# Reworking an antibody against a KTSC domain, one residue at a time

The starting design is an antibody Fv, a pair of heavy and light variable domains, modelled against a KTSC domain-containing protein from Pedobacter agri.

Target sequence: MKNYQLTITVGTDNRKFDLAEYMFHDGERCKYHVFENGILLAAFVPDHHNFLQLCKNPGHLDDDLVDLLADSLESHIPPIPKVI

Starting design: VH: QVQLVQSGAEVKKPGSSVKVSCKASGGASDSYNFGWVRQAPGQGLEWVGSVFITDFETNYARKFQGRVTITADKSSNIAYMELTSLRFEDTAVYYCARQDGDDGGYDDAFDLTAFDVWGQGTTVTVSS VL: QSALTQPPSASGSPGQSVTISCTGTYNNTKRGVYISWYQQHAGKVPKLMIFEVSKRASGVPDRFSGSKSGNTASLTVSGLQAEDEADYYCSSRKKHTSRVVFGGGTKLTVL

Modelled complex:
């Protein structure tokens, strides 16, 4: 599991999010978990277009914030490799 | 050759609840989403919600949030949709449908594309 | 309320081409990769025809084609046949939230 911090401008605020990236966990479908102040807000899984899909939303985030987080994450993480 | 077989028709009174089942058979994949789509008489298709069978995560249309519960039993490949506080406008055919999560061989790829397999539909009639 | 707008009806004669439109903000740019089309004959269950804008589902004849330009997705049925008479629904999903939306449907009549 890899962790790093991301600062995203939401409206006029710079908010800090902590990301946990899950690797090779059996049964964990949600590859990226997003925390704010230790609270799990949302989790994402990449699709075959390398777009992150909302997987869990315990923070009850609205669609605009989900889109902003996912777009920001996509700009900071490498694309999912296509292997065959 | 995946097939989805749904439970039989229901007649319900306003204020009651209905639970519809959908059994998947004939396929080996267990990495997919069960979606529920309804169609009121003479009306179009309306997505109700979905559940991913491997971890039971759900996603509901905002219109149904608070009245719908979608569950799945991975060992039997059965998904369920329960709709509570029924109203006359809930009269519809309720379809289950598979939304494929496997794109044909890419590791770590997850794909919720389109509903490729549909159940036969379950007619729910709400009348007094 | 539907975020995808379709004409309520369309018609054509056998052998002609008919195009059904599907307009909505979900169809724009990156979000538009999830556009799909379903056919539903009267009294029957829906059938997936097109997914990911332009990919034909298994067993769908090549006279069915899909495309997108800006906010508008299109289903084109060429070489129109009597059995093409049905209701057609577009669908999309939000890029990141996975919520599904359907258009209101288009009744295609073969004259």
């Amino acid at each position: 599991m890899k962790n790093y911090q991301l600062t995203i401008t939401v409206g006029t605020d710079n908010r800090k999010f902590d990301l946990a990236e899950y690797m090779f966990h059996d049964g964990e479908r949600c590859k990226y978990h997003v925390f704010e102040n230790g609270i799990l807000l949302a989790a994402f899984v990449p699709d075959h277009h390398n777009f992150l899909q909302l997987c869990k939303n315990p923070g009850h985030l609205d669609d605009d914030l989900v889109d902003l987080l996912a777009d920001s994450l996509e700009s900071h993480i490498p694309p999912i490799p296509k292997v065959i | 050759q995946v097939q989805l077989v749904q439970s039989g028709a229901e007649v319900k009174k306003p204020g009651s609840s209905v639970k519809v089942s959908c059994k998947a058979s004939g396929g080996a994949s267990d990495s997919y989403n069960f979606g529920w789509v309804r169609q009121a008489p003479g009306q179009g298709l309306e997505w109700v919600g979905s559940v991913f069978i491997t971890d039971f995560e759900t996603n509901y249309a905002r219109k149904f949030q608070g009245r719908v519960t979608i569950t799945a039993d991975k060992s039997s490949n059965i998904a369920y949709m329960e709709l509570t506080s029924l109203r006359f406008e809930d009269t519809a055919v309720y379809y289950c449908a598979r939304q494929d999560g496997d794109d044909g061989g890419y590791d770590d790829a997850f794909d919720l594309t389109a509903f490729d397999v549909w159940g036969q539909g379950t007619t729910v009639t709400v009348s007094s | 309320q539907s975020a995808l707008t379709q004409p309520p009806s369309a018609s054509g004669s056998p052998g002609q081409s008919v195009t059904i439109s599907c307009t909505g903000t979900y169809n724009n740019t990156k979000r538009g990769v999830y556009i799909s089309w379903y056919q539903q004959h009267a009294g029957k269950v829906p059938k997936l025809m097109i997914f990911e804008v332009s990919k034909r589902a298994s067993g769908v004849p090549d006279r069915f084609s899909g495309s997108k330009s800006g906010n508008t997705a299109s289903l084109t049925v060429s070489g129109l046949q009597a059995e093409d008479e049905a209701d057609y629904y577009c669908s999309s999903r939000k890029k990141h939230t996975s919520r599904v939306v359907f258009g209101g449907g288009t009744k295609l009549t073969v004259l």

The light chain's CDR3 loop lies along a target strand and reaches the acidic helix beside it. Light His96 pairs backbones with target Leu54, while light Lys94, Lys95 and Arg99 form salt bridges with target Asp63 or Asp71. The heavy chain's contacts include target Arg29, Val45 and His48.

From here on, binder residues are labelled heavy or light and numbered sequentially along each chain. Each candidate is compared with the baseline, the best design so far. All structures and outcomes, whether gains, losses or ties, are computed rather than measured.

Candidate 1. Light His96Gly removes a histidine that hydrogen-bonds to target Leu52, Leu54 and Asp71 and rests against Asp67 and Ala70. Predicted binding is far weaker than the baseline's. No reliable pose emerges, suggesting that the ring helps anchor the loop between strand and helix.

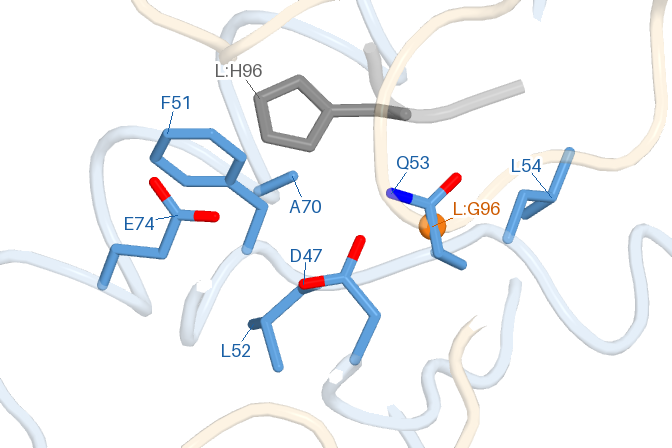
Light His96Gly laid onto the earlier pose, old residue in gray and new in orange, with target residues including Leu52, Leu54 and Ala70 in blue. Here and below, any dashes link polar atoms that lie close in one sampled model; some don't hold up in repeat predictions, and the text doesn't count them.

Candidate 2. Heavy Asp107Asn neutralizes a CDR3 residue that only grazes target Ile80, Pro81 and Val83. The variant likely ranks above the baseline, and it is carried forward. Asparagine makes a backbone hydrogen bond with target Pro81 and leans on Val83, although light Lys30 leaves target Phe51. Shedding a negative charge may ease the approach to an acidic target.

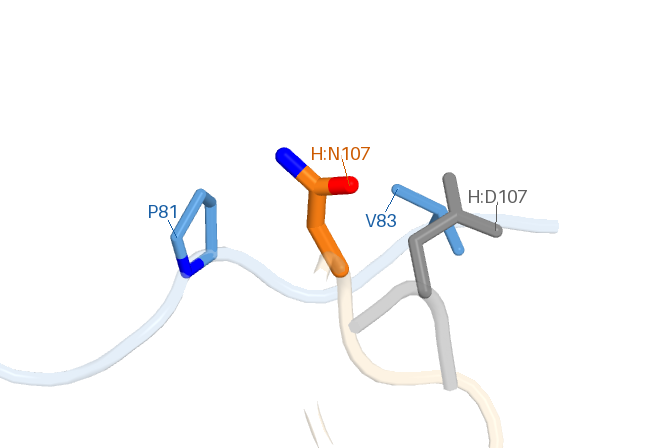
Heavy Asp107Asn with target Pro81 and Val83.

Candidate 3. Light Arg93His shortens a CDR3 side chain that now just brushes target Asp47 and Gln53. The substitution is predicted to harm binding. Histidine keeps only the faint Gln53 contact, while heavy Leu112 settles against that same target residue. A mostly neutral ring probably complements the nearby acid less well.

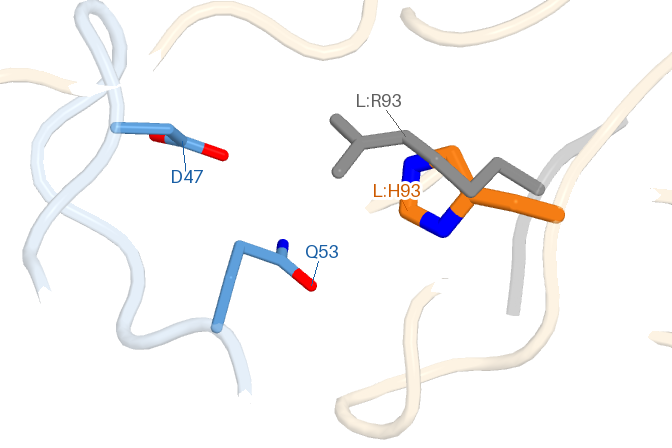
Light Arg93His with target Asp47 and Gln53.

Candidate 4. Light Ser98Thr adds a methyl group to a CDR3 serine that hydrogen-bonds to target Gln53. The computed verdict is neutral, so serine stays. Threonine finds no lasting contact, and several heavy-chain contacts shift or disappear. The serine's bond appears dispensable.

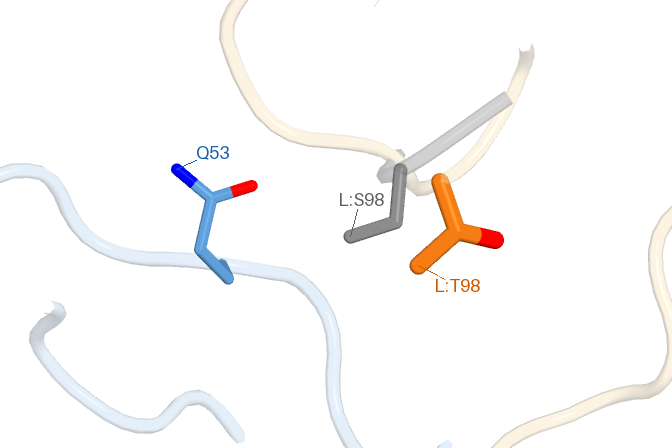
Light Ser98Thr beside target Gln53.

Candidate 5. Light His96Arg puts a long, positive side chain where histidine links target Leu52 and Leu54 to the helix around Asp71. Modelled binding is far weaker than the baseline's, with no dependable pose. Arginine's charge should suit the nearby acids, so the site probably depends on histidine's compact shape and bonding geometry.

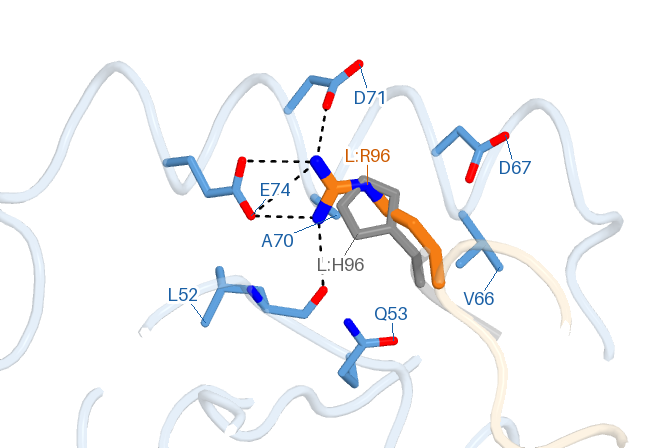
Light His96Arg among target Leu52, Asp67, Ala70 and Asp71.

Candidate 6. Light Arg93Gly deletes the side chain that skims target Asp47 and Gln53. This design likely ranks below the baseline. Glycine makes no stable contact, and heavy CDR3 loses contacts with target Pro46, Asp47 and Val83, though light Lys30 regains target Phe51. Arginine's charge and reach may help position the neighboring loop.

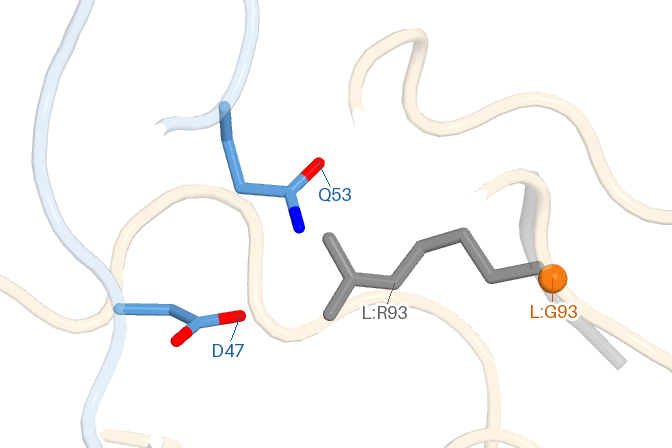
Light Arg93Gly with target Asp47 and Gln53.

Candidate 7. Light Thr97Glu introduces an acid where a CDR3 threonine rests on target Val66. The predicted damage to binding is large, and the complex cannot be placed with confidence. A carboxylate is probably a poor partner for nonpolar valine, especially with target Asp63 close by.

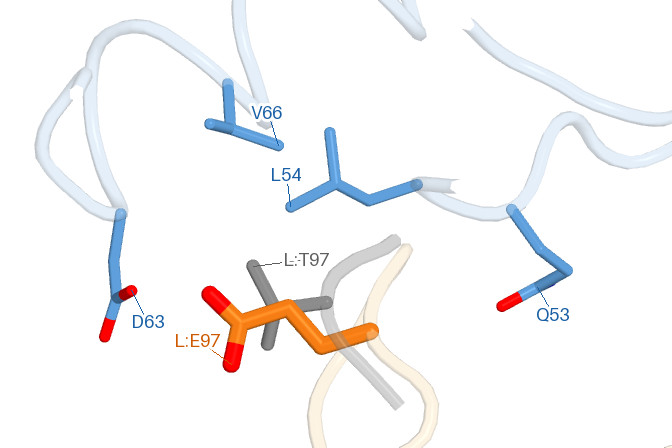
Light Thr97Glu near target Leu54, Asp63 and Val66.

Candidate 8. Light Tyr34Met replaces a CDR1 tyrosine that hydrogen-bonds to target Asp47 and lies against Phe51. The computed effect on binding is unfavorable. Methionine merely grazes target His49, and heavy CDR3 loses contacts too. A flexible thioether apparently cannot stand in for the ring and its hydroxyl.

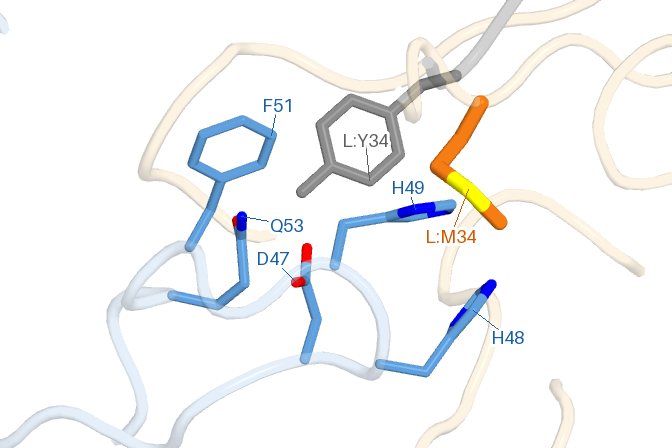
Light Tyr34Met with target Asp47, His49 and Phe51.

Candidate 9. Light Thr97Asp swaps the threonine against target Val66 for a short acid. Binding is expected to be far weaker than the baseline's, and no trustworthy pose appears. Since both acids fare poorly, charge seems a likelier culprit than length, though both also lack threonine's branched beta carbon.

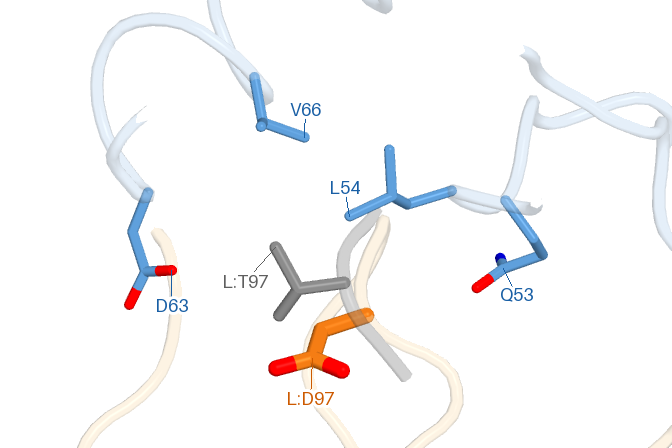
Light Thr97Asp near target Leu54, Asp63 and Val66.

Candidate 10. Heavy Asp111Ser changes a CDR3 aspartate that hydrogen-bonds to the backbone and side chain of target His48 but sits close to the like-charged Asp47. The variant likely falls below the baseline. Serine still touches target His48 without those bonds, and heavy Phe110 loses its backbone bond to target Pro46. The aspartate's bonding seems to outweigh any repulsion.

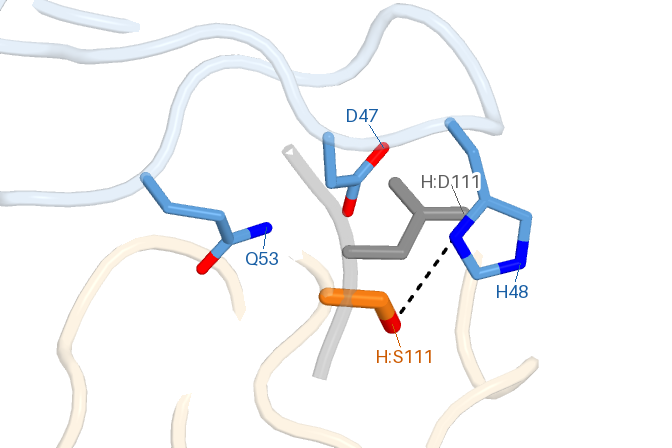
Heavy Asp111Ser with target Asp47, His48 and Gln53.

Candidate 11. Light Thr97Ile makes the residue on target Val66 larger and nonpolar. It is predicted to benefit binding and joins the baseline. Isoleucine contacts both target Asp63 and Val66, and light Lys94 gains a salt bridge to target Asp67, although heavy CDR3 gives up contacts with target Pro46 and Val83. Adding nonpolar surface while keeping the beta branch may improve the fit.

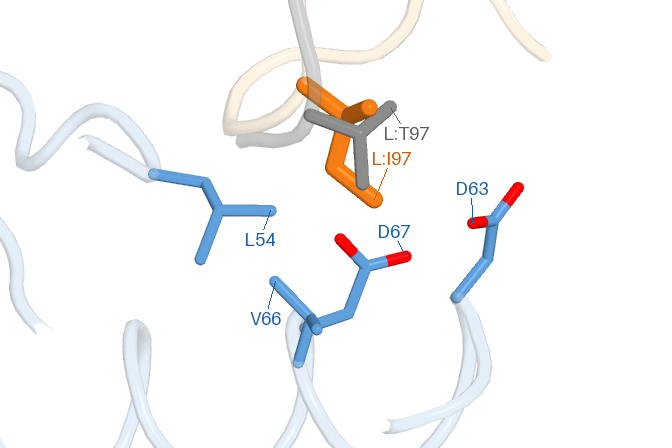
Light Thr97Ile with target Asp63, Val66 and Asp67.

Candidate 12. Heavy Asp103Met alters a CDR3 residue with no persistent target contact. The prediction is neutral, and the baseline stands. Methionine reaches target Arg29, but that contact may be too peripheral to matter.

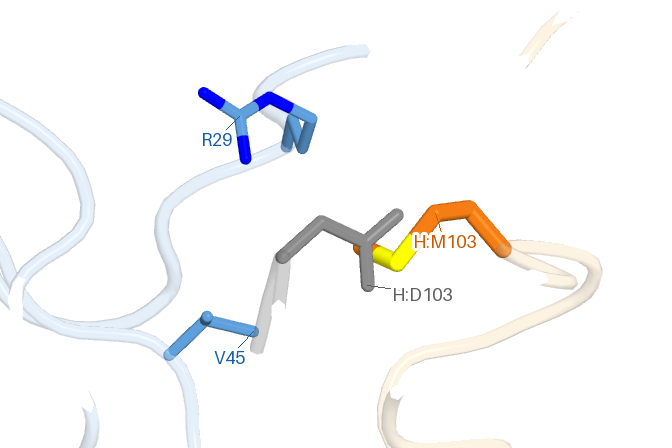
Heavy Asp103Met near target Arg29 and Val45, with the old binder laid onto the new pose.

Candidate 13. Light Ile97Leu moves the branch point of the side chain lying on target Asp63 and Val66. Predicted binding is far weaker than the baseline's. Leucine touches the same residues, and only light Val33's contact with target Phe51 is lost, so the contacts hardly explain such a drop. Beta branching may matter for the loop's shape.

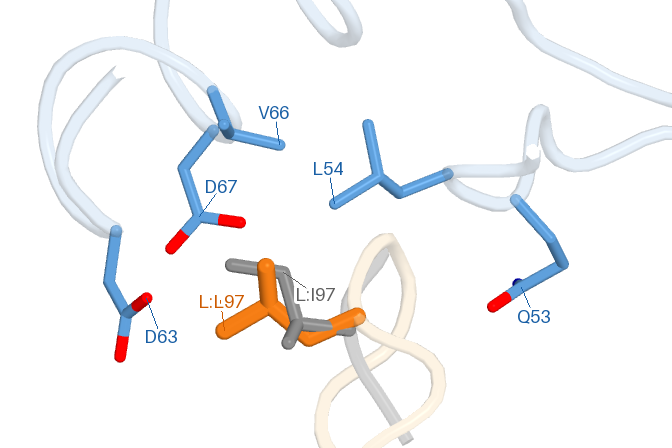
Light Ile97Leu with target Leu54, Asp63 and Val66.

Candidate 14. Light Ile97Gly strips away the side chain that meets target Asp63 and Val66. The design likely ranks far below the baseline, and it has no convincing pose. Glycine presumably leaves a gap against the helix and loosens the loop.

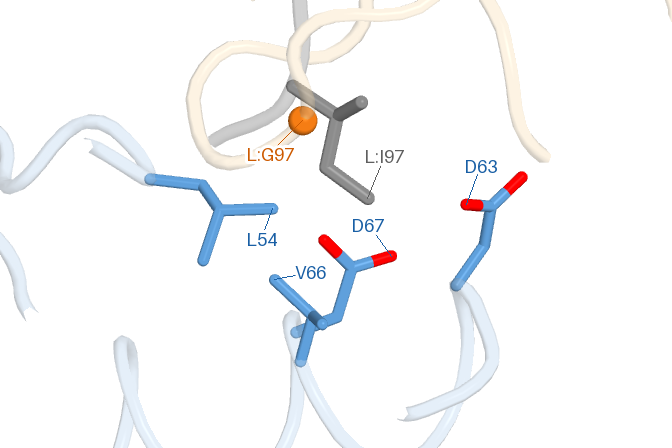
Light Ile97Gly near target Asp63, Val66 and Asp67.

Candidate 15. Light Arg99Gly removes a CDR3 arginine that forms a salt bridge with target Asp63. The modelled cost to binding is large. Glycine holds no target contact, and light Val33 slips off target Phe51, while heavy Asn107 picks up target Pro46. The lost charge pair and added flexibility could both contribute.

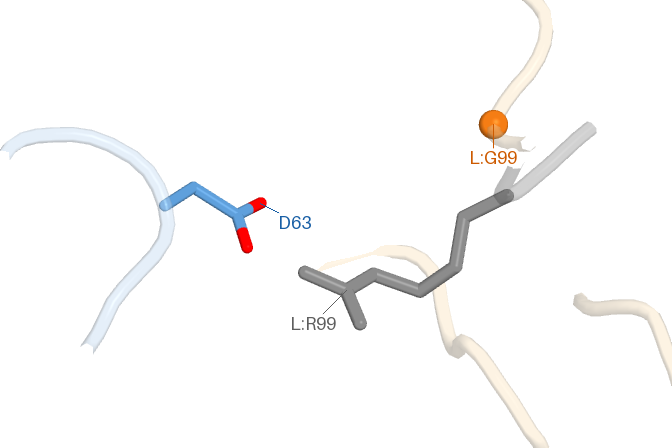
Light Arg99Gly beside target Asp63.

Candidate 16. Light Arg93Lys keeps the positive charge of a residue that now hydrogen-bonds to target Gln53. The computed verdict is favorable, and lysine is carried forward. The bond persists, and light Arg31 gains a salt bridge with target Asp71. Unlike histidine or glycine, lysine preserves charge and reach, and its slimmer tip may let nearby loops settle better.

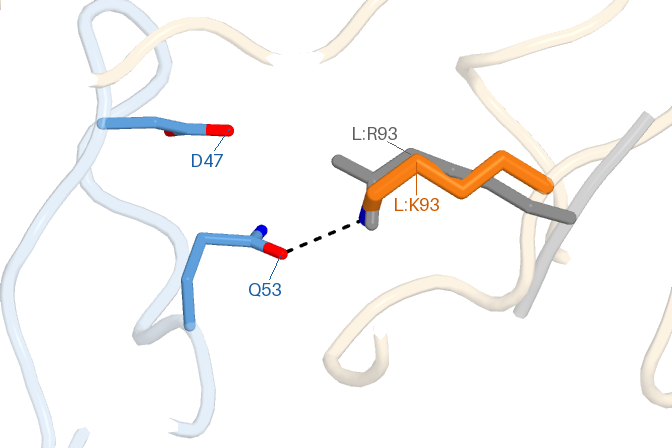
Light Arg93Lys with target Asp47 and Gln53.

Candidate 17. Heavy Thr54Glu places an acid at a CDR2 position in faint contact with target Arg29. Predicted binding is on par with the baseline, which keeps its threonine. Glutamate forms a salt bridge with that arginine, and light Ile97 reaches target Leu54. The cost of pulling water off the charges may cancel the gain.

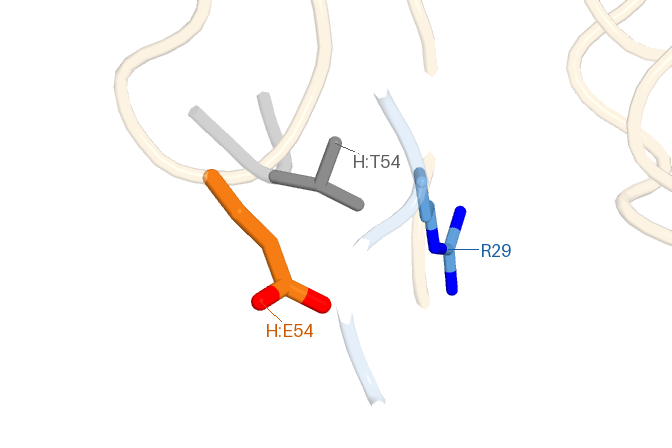
Heavy Thr54Glu beside target Arg29, with the old binder laid onto the new pose.

Candidate 18. Heavy Asn107Asp restores the original acid where asparagine now hydrogen-bonds to the backbone of target Arg29 and rests on Val45. The variant likely ranks below the baseline. Aspartate loses both contacts and only brushes target Val83. The neutral amide is thus favored in two different settings, perhaps because it avoids charge repulsion and can donate hydrogen bonds.

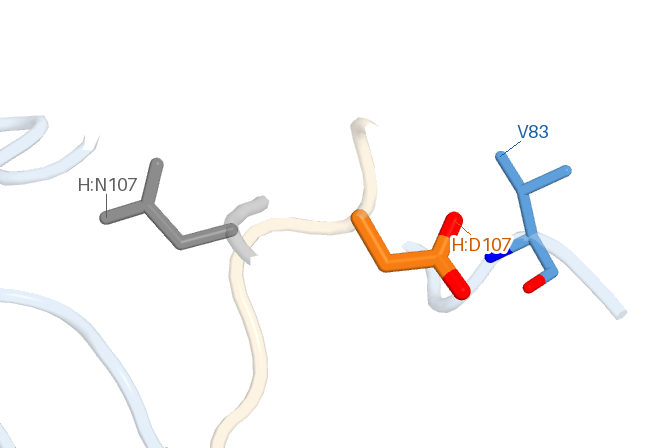
Heavy Asn107Asp near target Val83, with the old binder laid onto the new pose.

The best design overall combines heavy Asp107Asn, light Thr97Ile and light Arg93Lys. It is predicted to bind far better than the starting design, with moderate confidence in the modelled interface.

Final design: VH: QVQLVQSGAEVKKPGSSVKVSCKASGGASDSYNFGWVRQAPGQGLEWVGSVFITDFETNYARKFQGRVTITADKSSNIAYMELTSLRFEDTAVYYCARQDGDDGGYNDAFDLTAFDVWGQGTTVTVSS VL: QSALTQPPSASGSPGQSVTISCTGTYNNTKRGVYISWYQQHAGKVPKLMIFEVSKRASGVPDRFSGSKSGNTASLTVSGLQAEDEADYYCSSKKKHISRVVFGGGTKLTVL

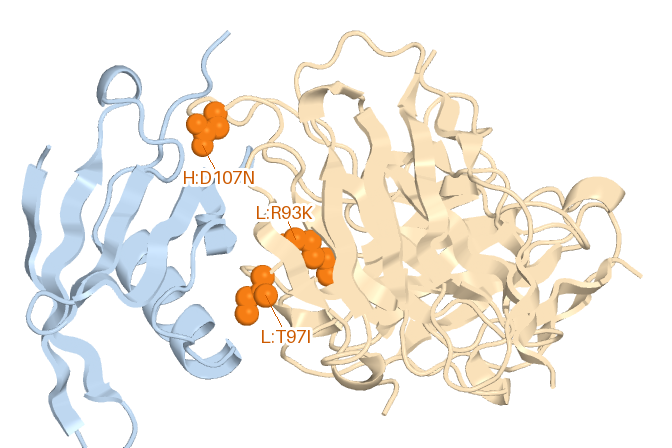
The final complex, target in pale blue and binder in pale orange, with heavy Asp107Asn, light Thr97Ile and light Arg93Lys as orange spheres.

What does this target want from a binder? Above all, the predictions favor a light CDR3 fitted closely to its strand and acidic helix. That means histidine at light 96, beta-branched isoleucine at light 97 against target Val66, and arginine at light 99 paired with target Asp63. Light 93 does best with a long, positive side chain, lysine ahead of arginine. Around that core, the predictions favor tyrosine at light 34, aspartate at heavy 111 to bond with target His48, and neutral asparagine at heavy 107.

They argue against acids at light 97 or heavy 107, and against glycine at light 93, 96, 97 or 99. Even plausible swaps, such as arginine at light 96 or leucine at light 97, carry large predicted costs. Extra contacts with target Arg29 from heavy 54 or 103 bring no clear predicted gain.